The target was a MerR family transcriptional regulator from Gammaproteobacteria.

Target sequence: MTRKMQTVIRGEILEEEVVLTLGELCRVCRLPADELLVMVDEGIIEPLERGPTTQWRFHGASVRRVHRAVQLHRDLGVNWAGAALALELLEEMESLRQRLQRLEGHP

Starting nanobody, numbered sequentially along the chain: QVQLVESGGGLVQAGGSLRLSCAASGFEVEDQVMNWFRRAPGKEREFVAAITRKRGFLLYTDSVQGRFTISRDHAKNTVSLQMNSLRPEDTAVYYCAAYNAGSLGSEYYWGQGTRVTVSA

This is the structural model for those sequences.
């Protein structure tokens, strides 16, 4: 067990300044490692560098993405592949909305 | 229709090796996340190893890292767990499990287990 994982429980700091091992991400998200592994396999989150799982590091922003994926999975009853697709579509919709807002603000 | 049948358990001396096999029917092993779990006497079931369906990622619990290897064989539709350098604390009933990532309910399918006993 790594005691360093307790220092990364602060969510906003995790998203901007820290990297997490897979074990640390599991503890912060309160999810078992096999579920997080499925999320990586489906592309919901990605390690910063490729390699074996013992070498995986995640940006702190992965915590927020995991949380959103879990909400979609739980609230909509979709599998993890469906949650991955939904996240991608929602993010694209937000990007398009922001772009539209800039265009309407500058006739 | 989904069935998982473990085999290969037994009694082995510490430091020895054992290979567990899990025969799957009703689905292709490459279409699911395949897992091994174990339950030691008086303890909760714990995760041991997994191999994912799309990218083939391998995950192991810390206590077996470097000693155990999960693999799958598409032709035989089996998942295996090669267990090397066995220790008495590896004594447990080992369960094969499939994580059905494609179902809306997201549930495990479980085998009945195979007993592994590691003697000092």
């Amino acid at each position: 067990m790594t005691r360093k994982m307790q220092t990364v429980i602060r969510g906003e700091i995790l998203e901007e300044e820290v990297v997490l091992t897979l074990g640390e991400l599991c503890r912060v998200c309160r999810l078992p490692a096999d579920e997080l592994l499925v999320m990586v396999d489906e592309g919901i989150i990605e390690p910063l560098e490729r390699g074996p799982t013992t070498q995986w590091r995640f940006h702190g922003a992965s915590v927020r993405r995991v949380h959103r994926a879990v909400q979609l999975h739980r609230d909509l009853g979709v599998n993890w592949a469906g949650a991955a697709l939904a996240l991608e579509l929602l993010e694209e919709m937000e990007s398009l909305r922001q772009r539209l807002q800039r265009l309407e603000g500058h006739p | 229709q989904v069935q998982l049948v473990e085999s290969g358990g037994g009694l082995v001396q510490a430091g020895g090796s054992l290979r567990l096999s899990c025969a799957a029917s009703g689905f292709e092993v490459e279409d699911q996340v395949m897992n091994w779990f174990r339950r030691a006497p008086g303890k909760e079931r714990e995760f041991v190893a997994a191999i994912t369906r799309k990218r083939g990622f391998l995950l192991y619990t810390d206590s077996v890292q470097g000693r155990f290897t999960i693999s799958r064989d598409h032709a035989k539709n089996t998942v295996s767990l090669q267990m090397n350098s066995l220790r008495p604390e590896d004594t447990a009933v080992y369960y094969c499990a499939a994580y059905n990532a494609g179902s809306l309910g997201s549930e495990y399918y479980w085998g009945q287990g195979t007993r592994v006993t590691v003697s000092a």

All structures and outcomes here were predicted by computer, and none was tested experimentally.

In round 1, under Y108H in CDR3, predicted binding to the target was better. Tyr108 had donated a hydrogen bond to target Asp34, whereas the shorter histidine only grazed that residue. The binder's Ala101 also lost a backbone hydrogen bond to target Asn79, so the contacts did not explain the gain. This variant became the template, the best design so far and the base for further substitutions.

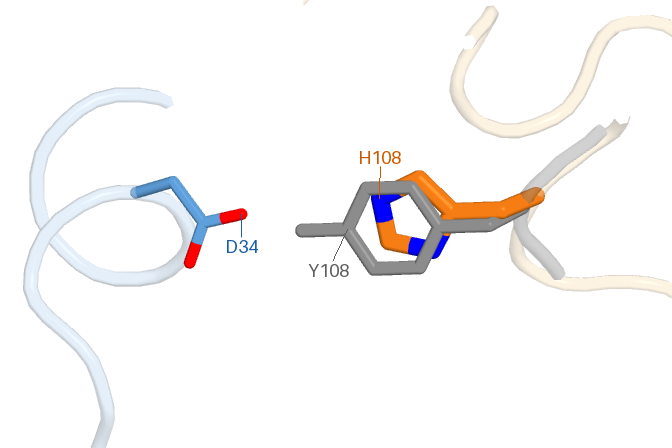
Y108H beside target Asp34, with the old side chain in gray, the new one in orange and the target in blue. Here and below, any dashes link polar atoms that lie close in one sampled model; the discussion ignores those that don't recur across predictions.

When V33T was introduced into CDR1 in round 2, the modelled complex was far tighter. Valine had hardly reached target Val38, but threonine settled against it, and the backbone of binder Arg53 gained a hydrogen bond to target Asp41. Threonine keeps valine's branched shape while adding a hydroxyl, which may have suited a hydrophobic spot ringed by acidic residues. The substitution was kept.

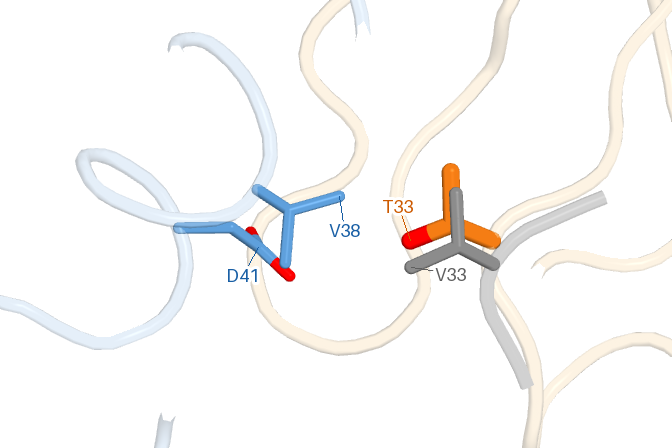
V33T with target Val38 and Asp41.

Round 3 paired L59F in CDR2 with Y99R in CDR3, and predicted binding went sharply downward. Phe59 retained the leucine's contacts with target Leu22, Ala33 and Leu37 and added target Thr53. Arg99 stayed against target Val38 and formed salt bridges with Asp34 and Glu35, but gave up the tyrosine's packing and hydrogen bond with target Trp80. Losing that aromatic partner was a plausible cause, although neither substitution was tested alone. The template stayed as it was.

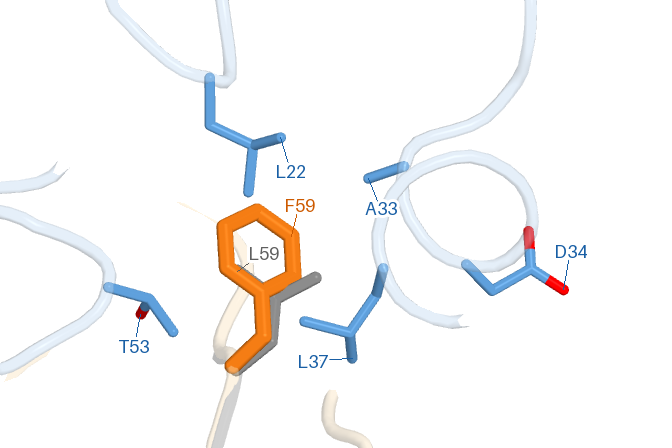
L59F among target Leu22, Ala33, Asp34, Leu37 and Thr53.

Under F57L in round 4, expected binding was essentially unaffected. Leucine at this CDR2 position covered the same target residues as phenylalanine: Leu37, Val40, Asp41 and Trp56. Binder Leu58 lost its backbone hydrogen bond to target Thr53, while binder Leu59 and Ala101 gained packing against target Thr53 and Trp80, respectively. An aliphatic side chain apparently served as well as the ring, and the template kept Phe57.

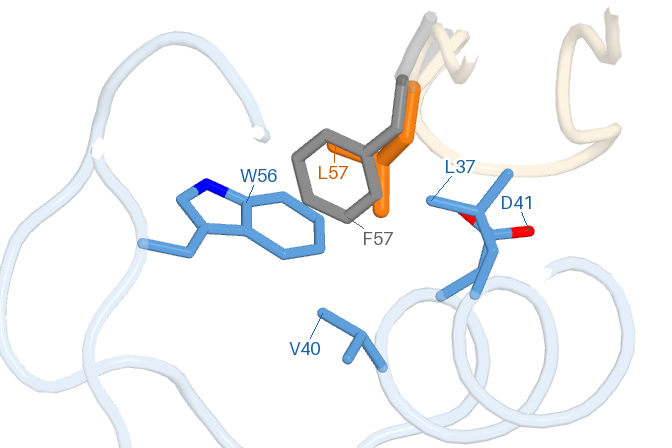
F57L with target Leu37, Val40, Asp41 and Trp56.

With R53T introduced into CDR2 in round 5, the predicted complex was about as tight as before. The arginine's salt bridge to target Glu42 disappeared, but threonine kept the backbone hydrogen bond to target Asp41 and added another through its side chain. Binder Ala101 also came to rest on target Trp80. These gains may have offset the lost charge pair, and the substitution was not retained.

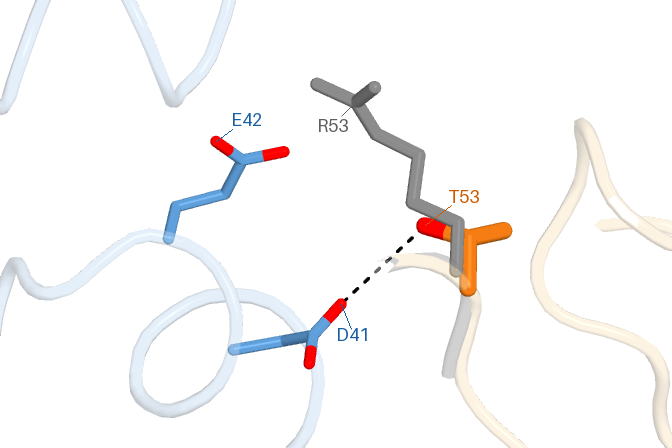
R53T beside target Asp41 and Glu42.

For round 6, which combined T52Y in CDR2 with Y99K in CDR3, the direction of computed binding was steeply downward. The variant could not be placed reliably on the target, so its contacts were unknown. In the template, Thr52 had lain against target Leu37 and Asp41 and hydrogen bonded to the latter, while Tyr99 had engaged target Val38 and Trp80. A tyrosine may have been too bulky for the threonine's place, and lysine offered no ring for Trp80, but the two effects could not be separated. Both substitutions were dropped.

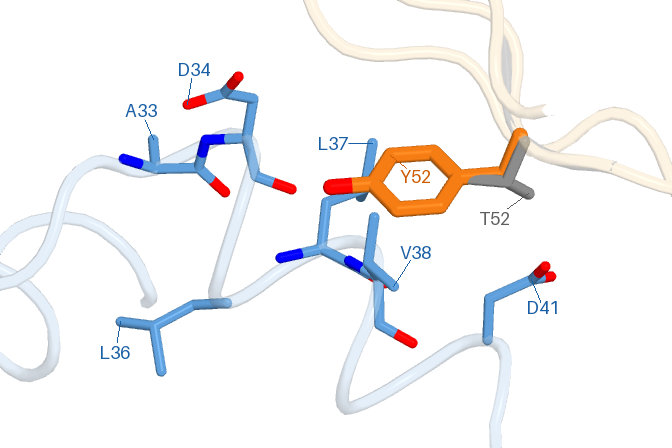
T52Y, with the variant laid onto the earlier design's pose, among target Ala33, Asp34, Leu36, Leu37, Val38 and Asp41.

Under A101L in round 7, predicted binding hardly changed. In the current template, this CDR3 alanine again had its backbone hydrogen bond to target Asn79, whereas leucine made no lasting contact. That bond therefore seemed to matter little. Ala101 stayed.

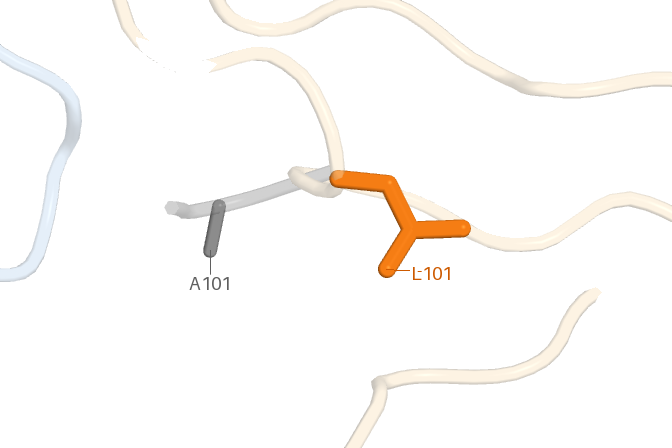
A101L, with the old binder laid onto the new pose and no target residue near enough to draw.

When F57H was introduced in round 8, the modelled complex was weaker. Histidine still touched target Asp41 and Trp56 but no longer covered Leu37 or Val40. Two neighboring hydrogen bonds also went, from the binder's Arg53 backbone to target Asp41 and from binder Arg55 to the target's Val40 backbone. Since leucine had been tolerated, this patch seemed to need hydrophobicity more than a ring. The template was unchanged.

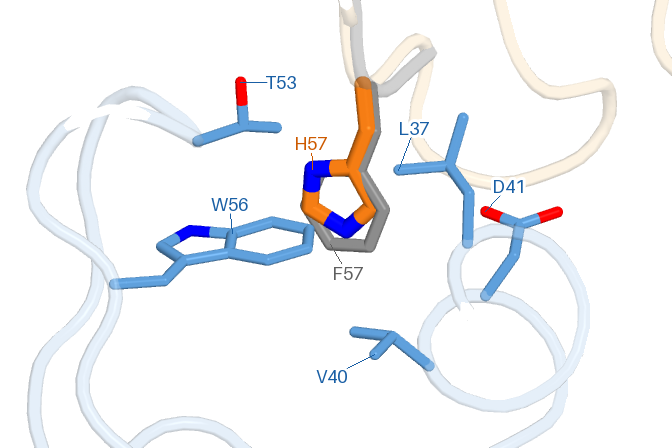
F57H with target Leu37, Val40, Asp41, Thr53 and Trp56.

Round 9 brought T33W in CDR1 together with R53H in CDR2, and predicted binding fell a long way. No dependable binding arrangement emerged. Tryptophan may have crowded the place where Thr33 had met target Val38, and a mostly neutral histidine would have been a poor replacement in the salt bridge to target Glu42. The earlier tolerance of R53T pointed toward the tryptophan, without isolating it. Neither substitution was carried forward.

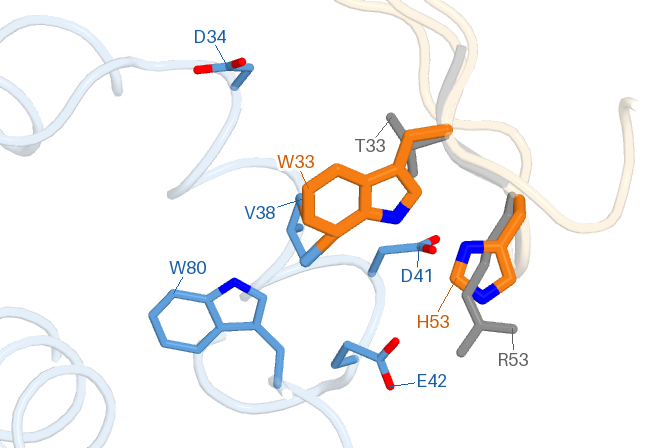
T33W and R53H with target Asp34, Val38, Asp41, Glu42 and Trp80.

Under G102D in round 10, computed binding was much the same. The CDR3 glycine had only brushed target Asn79, and aspartate found no steady partner, although binder Ser106 gained a hydrogen bond to target Glu35. The position probably lay too far toward the edge for its charge to matter. The template kept Gly102.

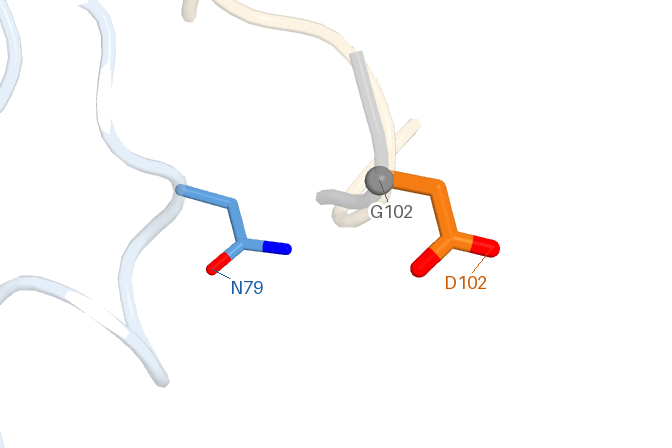
G102D near target Asn79.

When R55K was made in CDR2 in round 11, the complex was predicted to be about equally tight. Arg55 had formed a salt bridge with target Glu46, hydrogen bonded to the Val40 backbone and leaned on Asp41. Lysine preserved only the hydrogen bond from its own backbone to Asp41. The arginine's side-chain contacts thus appeared to contribute little, perhaps because water competed for them. Arg55 remained in the template.

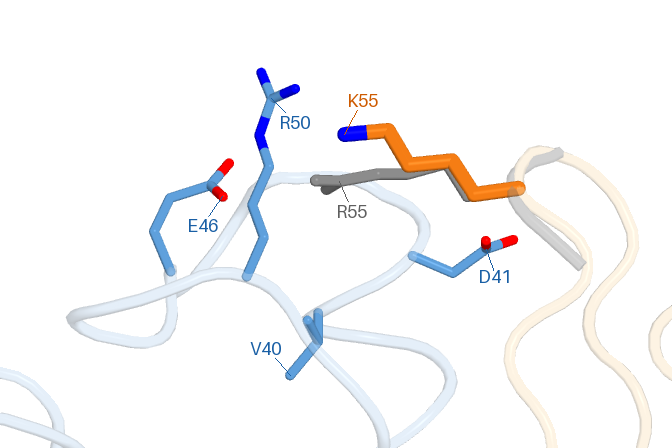
R55K with target Val40, Asp41, Glu46 and Arg50.

Round 12 combined N35K in CDR1 with R53K in CDR2, and predicted binding moved upward. Asn35 had scarcely reached target Asp34, but the longer lysine lay against it and formed a salt bridge, and binder Leu59 gained contact with the same aspartate. Lys53 kept the salt bridge to target Glu42 while losing the backbone hydrogen bond to Asp41. Binder Thr33 lost its packing against target Val38, and binder His108 lost a hydrogen bond to Asp34 that it had made in the template. The new charge pair was an appealing explanation, though neither substitution was tried alone. Both entered the template.

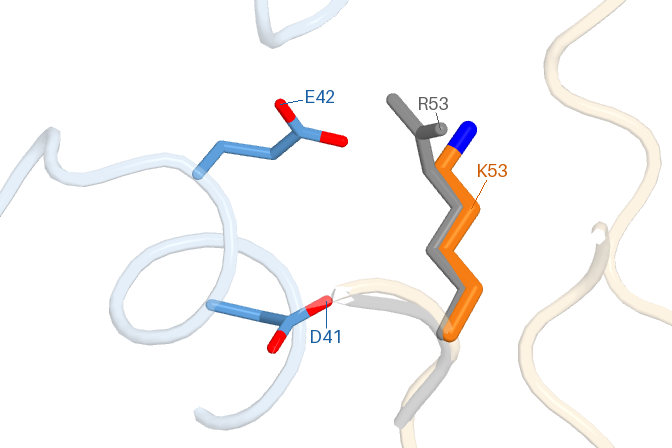
R53K beside target Asp41 and Glu42.

Under N100G in round 13, expected binding was better. Neither asparagine nor glycine at this CDR3 position held a steady contact with the target. Further along the loop, however, Leu104 now packed against target His73, Gly77 and Val78. Glycine allows backbone angles that other residues disfavor, and it may have let the loop bring the leucine onto this patch. The substitution was kept.

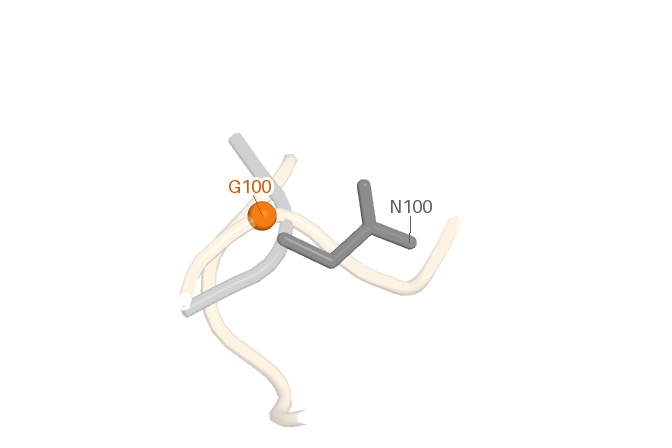
N100G, with no target residue near enough to draw.

When R55K was introduced into the updated template in round 14, the modelled complex was no different in strength. Lysine kept both the backbone hydrogen bond and the packing with target Asp41, but lost the links to Val40 and Glu46. As in round 11, those links seemed dispensable, and the template stood.

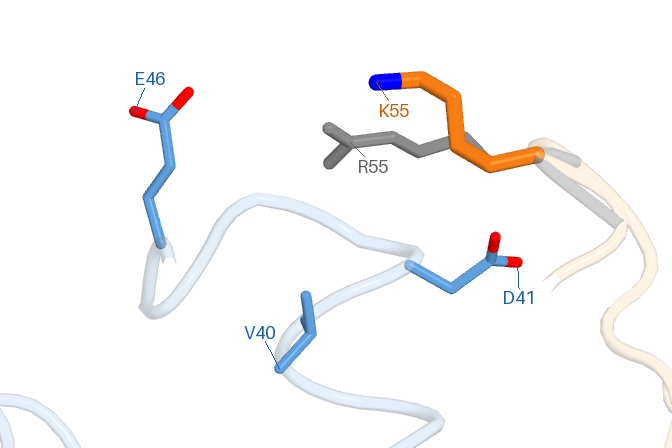
R55K with target Val40, Asp41 and Glu46.

For R55N in round 15, predicted binding stayed level. Asparagine also gave up target Val40 and Glu46, but it kept the backbone hydrogen bond to Asp41 and added bonds to that residue's backbone and side chain. Binder Lys53 gained a backbone hydrogen bond to Asp41 too. Even the positive charge at position 55 appeared optional. The substitution was not adopted.

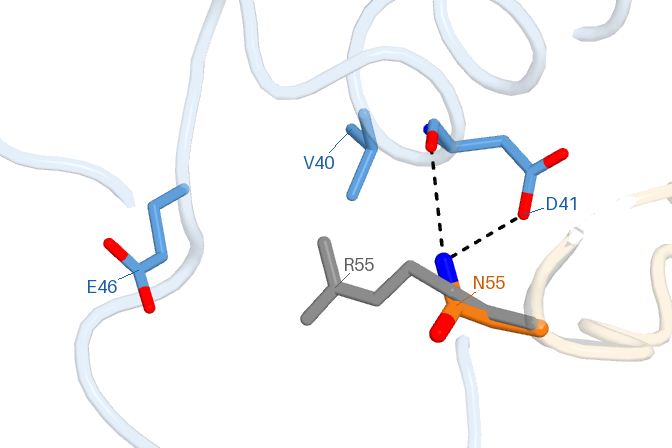
R55N with target Val40, Asp41 and Glu46.

Under F57L in round 16, computed binding was again about the same. In this template Phe57 touched target Val40, Asp41 and Trp56, and leucine reached these as well as Leu37. Binder Leu58 once more lost its backbone hydrogen bond to target Thr53. The trade seemed even, and Phe57 was retained.

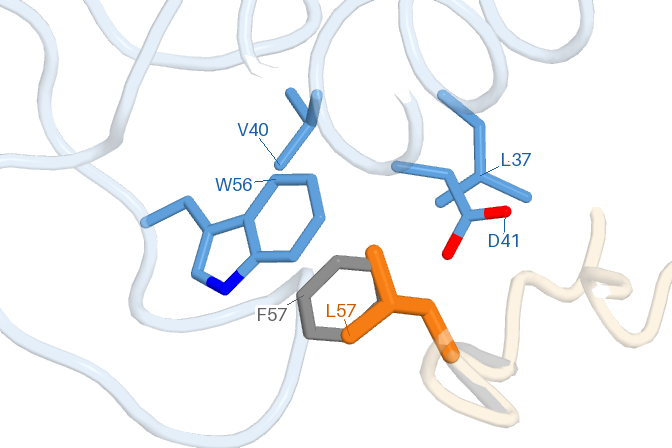
F57L against target Leu37, Val40, Asp41 and Trp56.

The best design overall was the template from round 13, which carried V33T, N35K, R53K, N100G and Y108H. It had a confidently modelled interface and was predicted to bind far better than the starting nanobody.

Final sequence: QVQLVESGGGLVQAGGSLRLSCAASGFEVEDQTMKWFRRAPGKEREFVAAITKKRGFLLYTDSVQGRFTISRDHAKNTVSLQMNSLRPEDTAVYYCAAYGAGSLGSEHYWGQGTRVTVSA

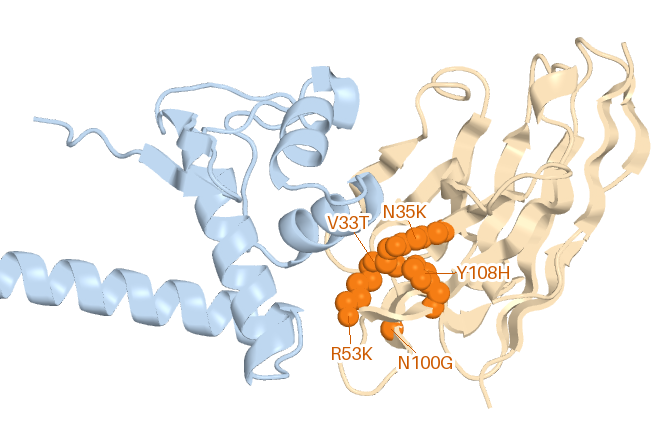
The whole final complex, with the target in pale blue, the binder in pale orange and the side chains that differ from the start as orange spheres.

Taken together, the predictions favored a binder that met the target's acidic helical face with positive charges and hydrogen bonds while covering the hydrophobic residues between the acids. Binder Lys35 paired with target Asp34, and binder Lys54 with target Glu42. Target Asp41 was held by the binder's small Thr52 and the backbones of positions 54 and 55. The side chains at binder positions 53 and 55 were more forgiving, each accepting a neutral polar replacement.

For packing, the favored designs had phenylalanine or leucine at position 57 against target Val40 and Trp56, Leu59 against target Ala33 and Leu37, and Tyr99 against target Val38 and Trp80. The predictions also preferred threonine at binder position 33, histidine at 108 and glycine at 100, the last accompanied by Leu104 resting on target His73, Gly77 and Val78. They disfavored a polar histidine at 57. On the weaker evidence of paired substitutions, they also argued against bulky aromatics at 33 or 52 and against trading Tyr99 for a positive charge, even beside so acidic a surface.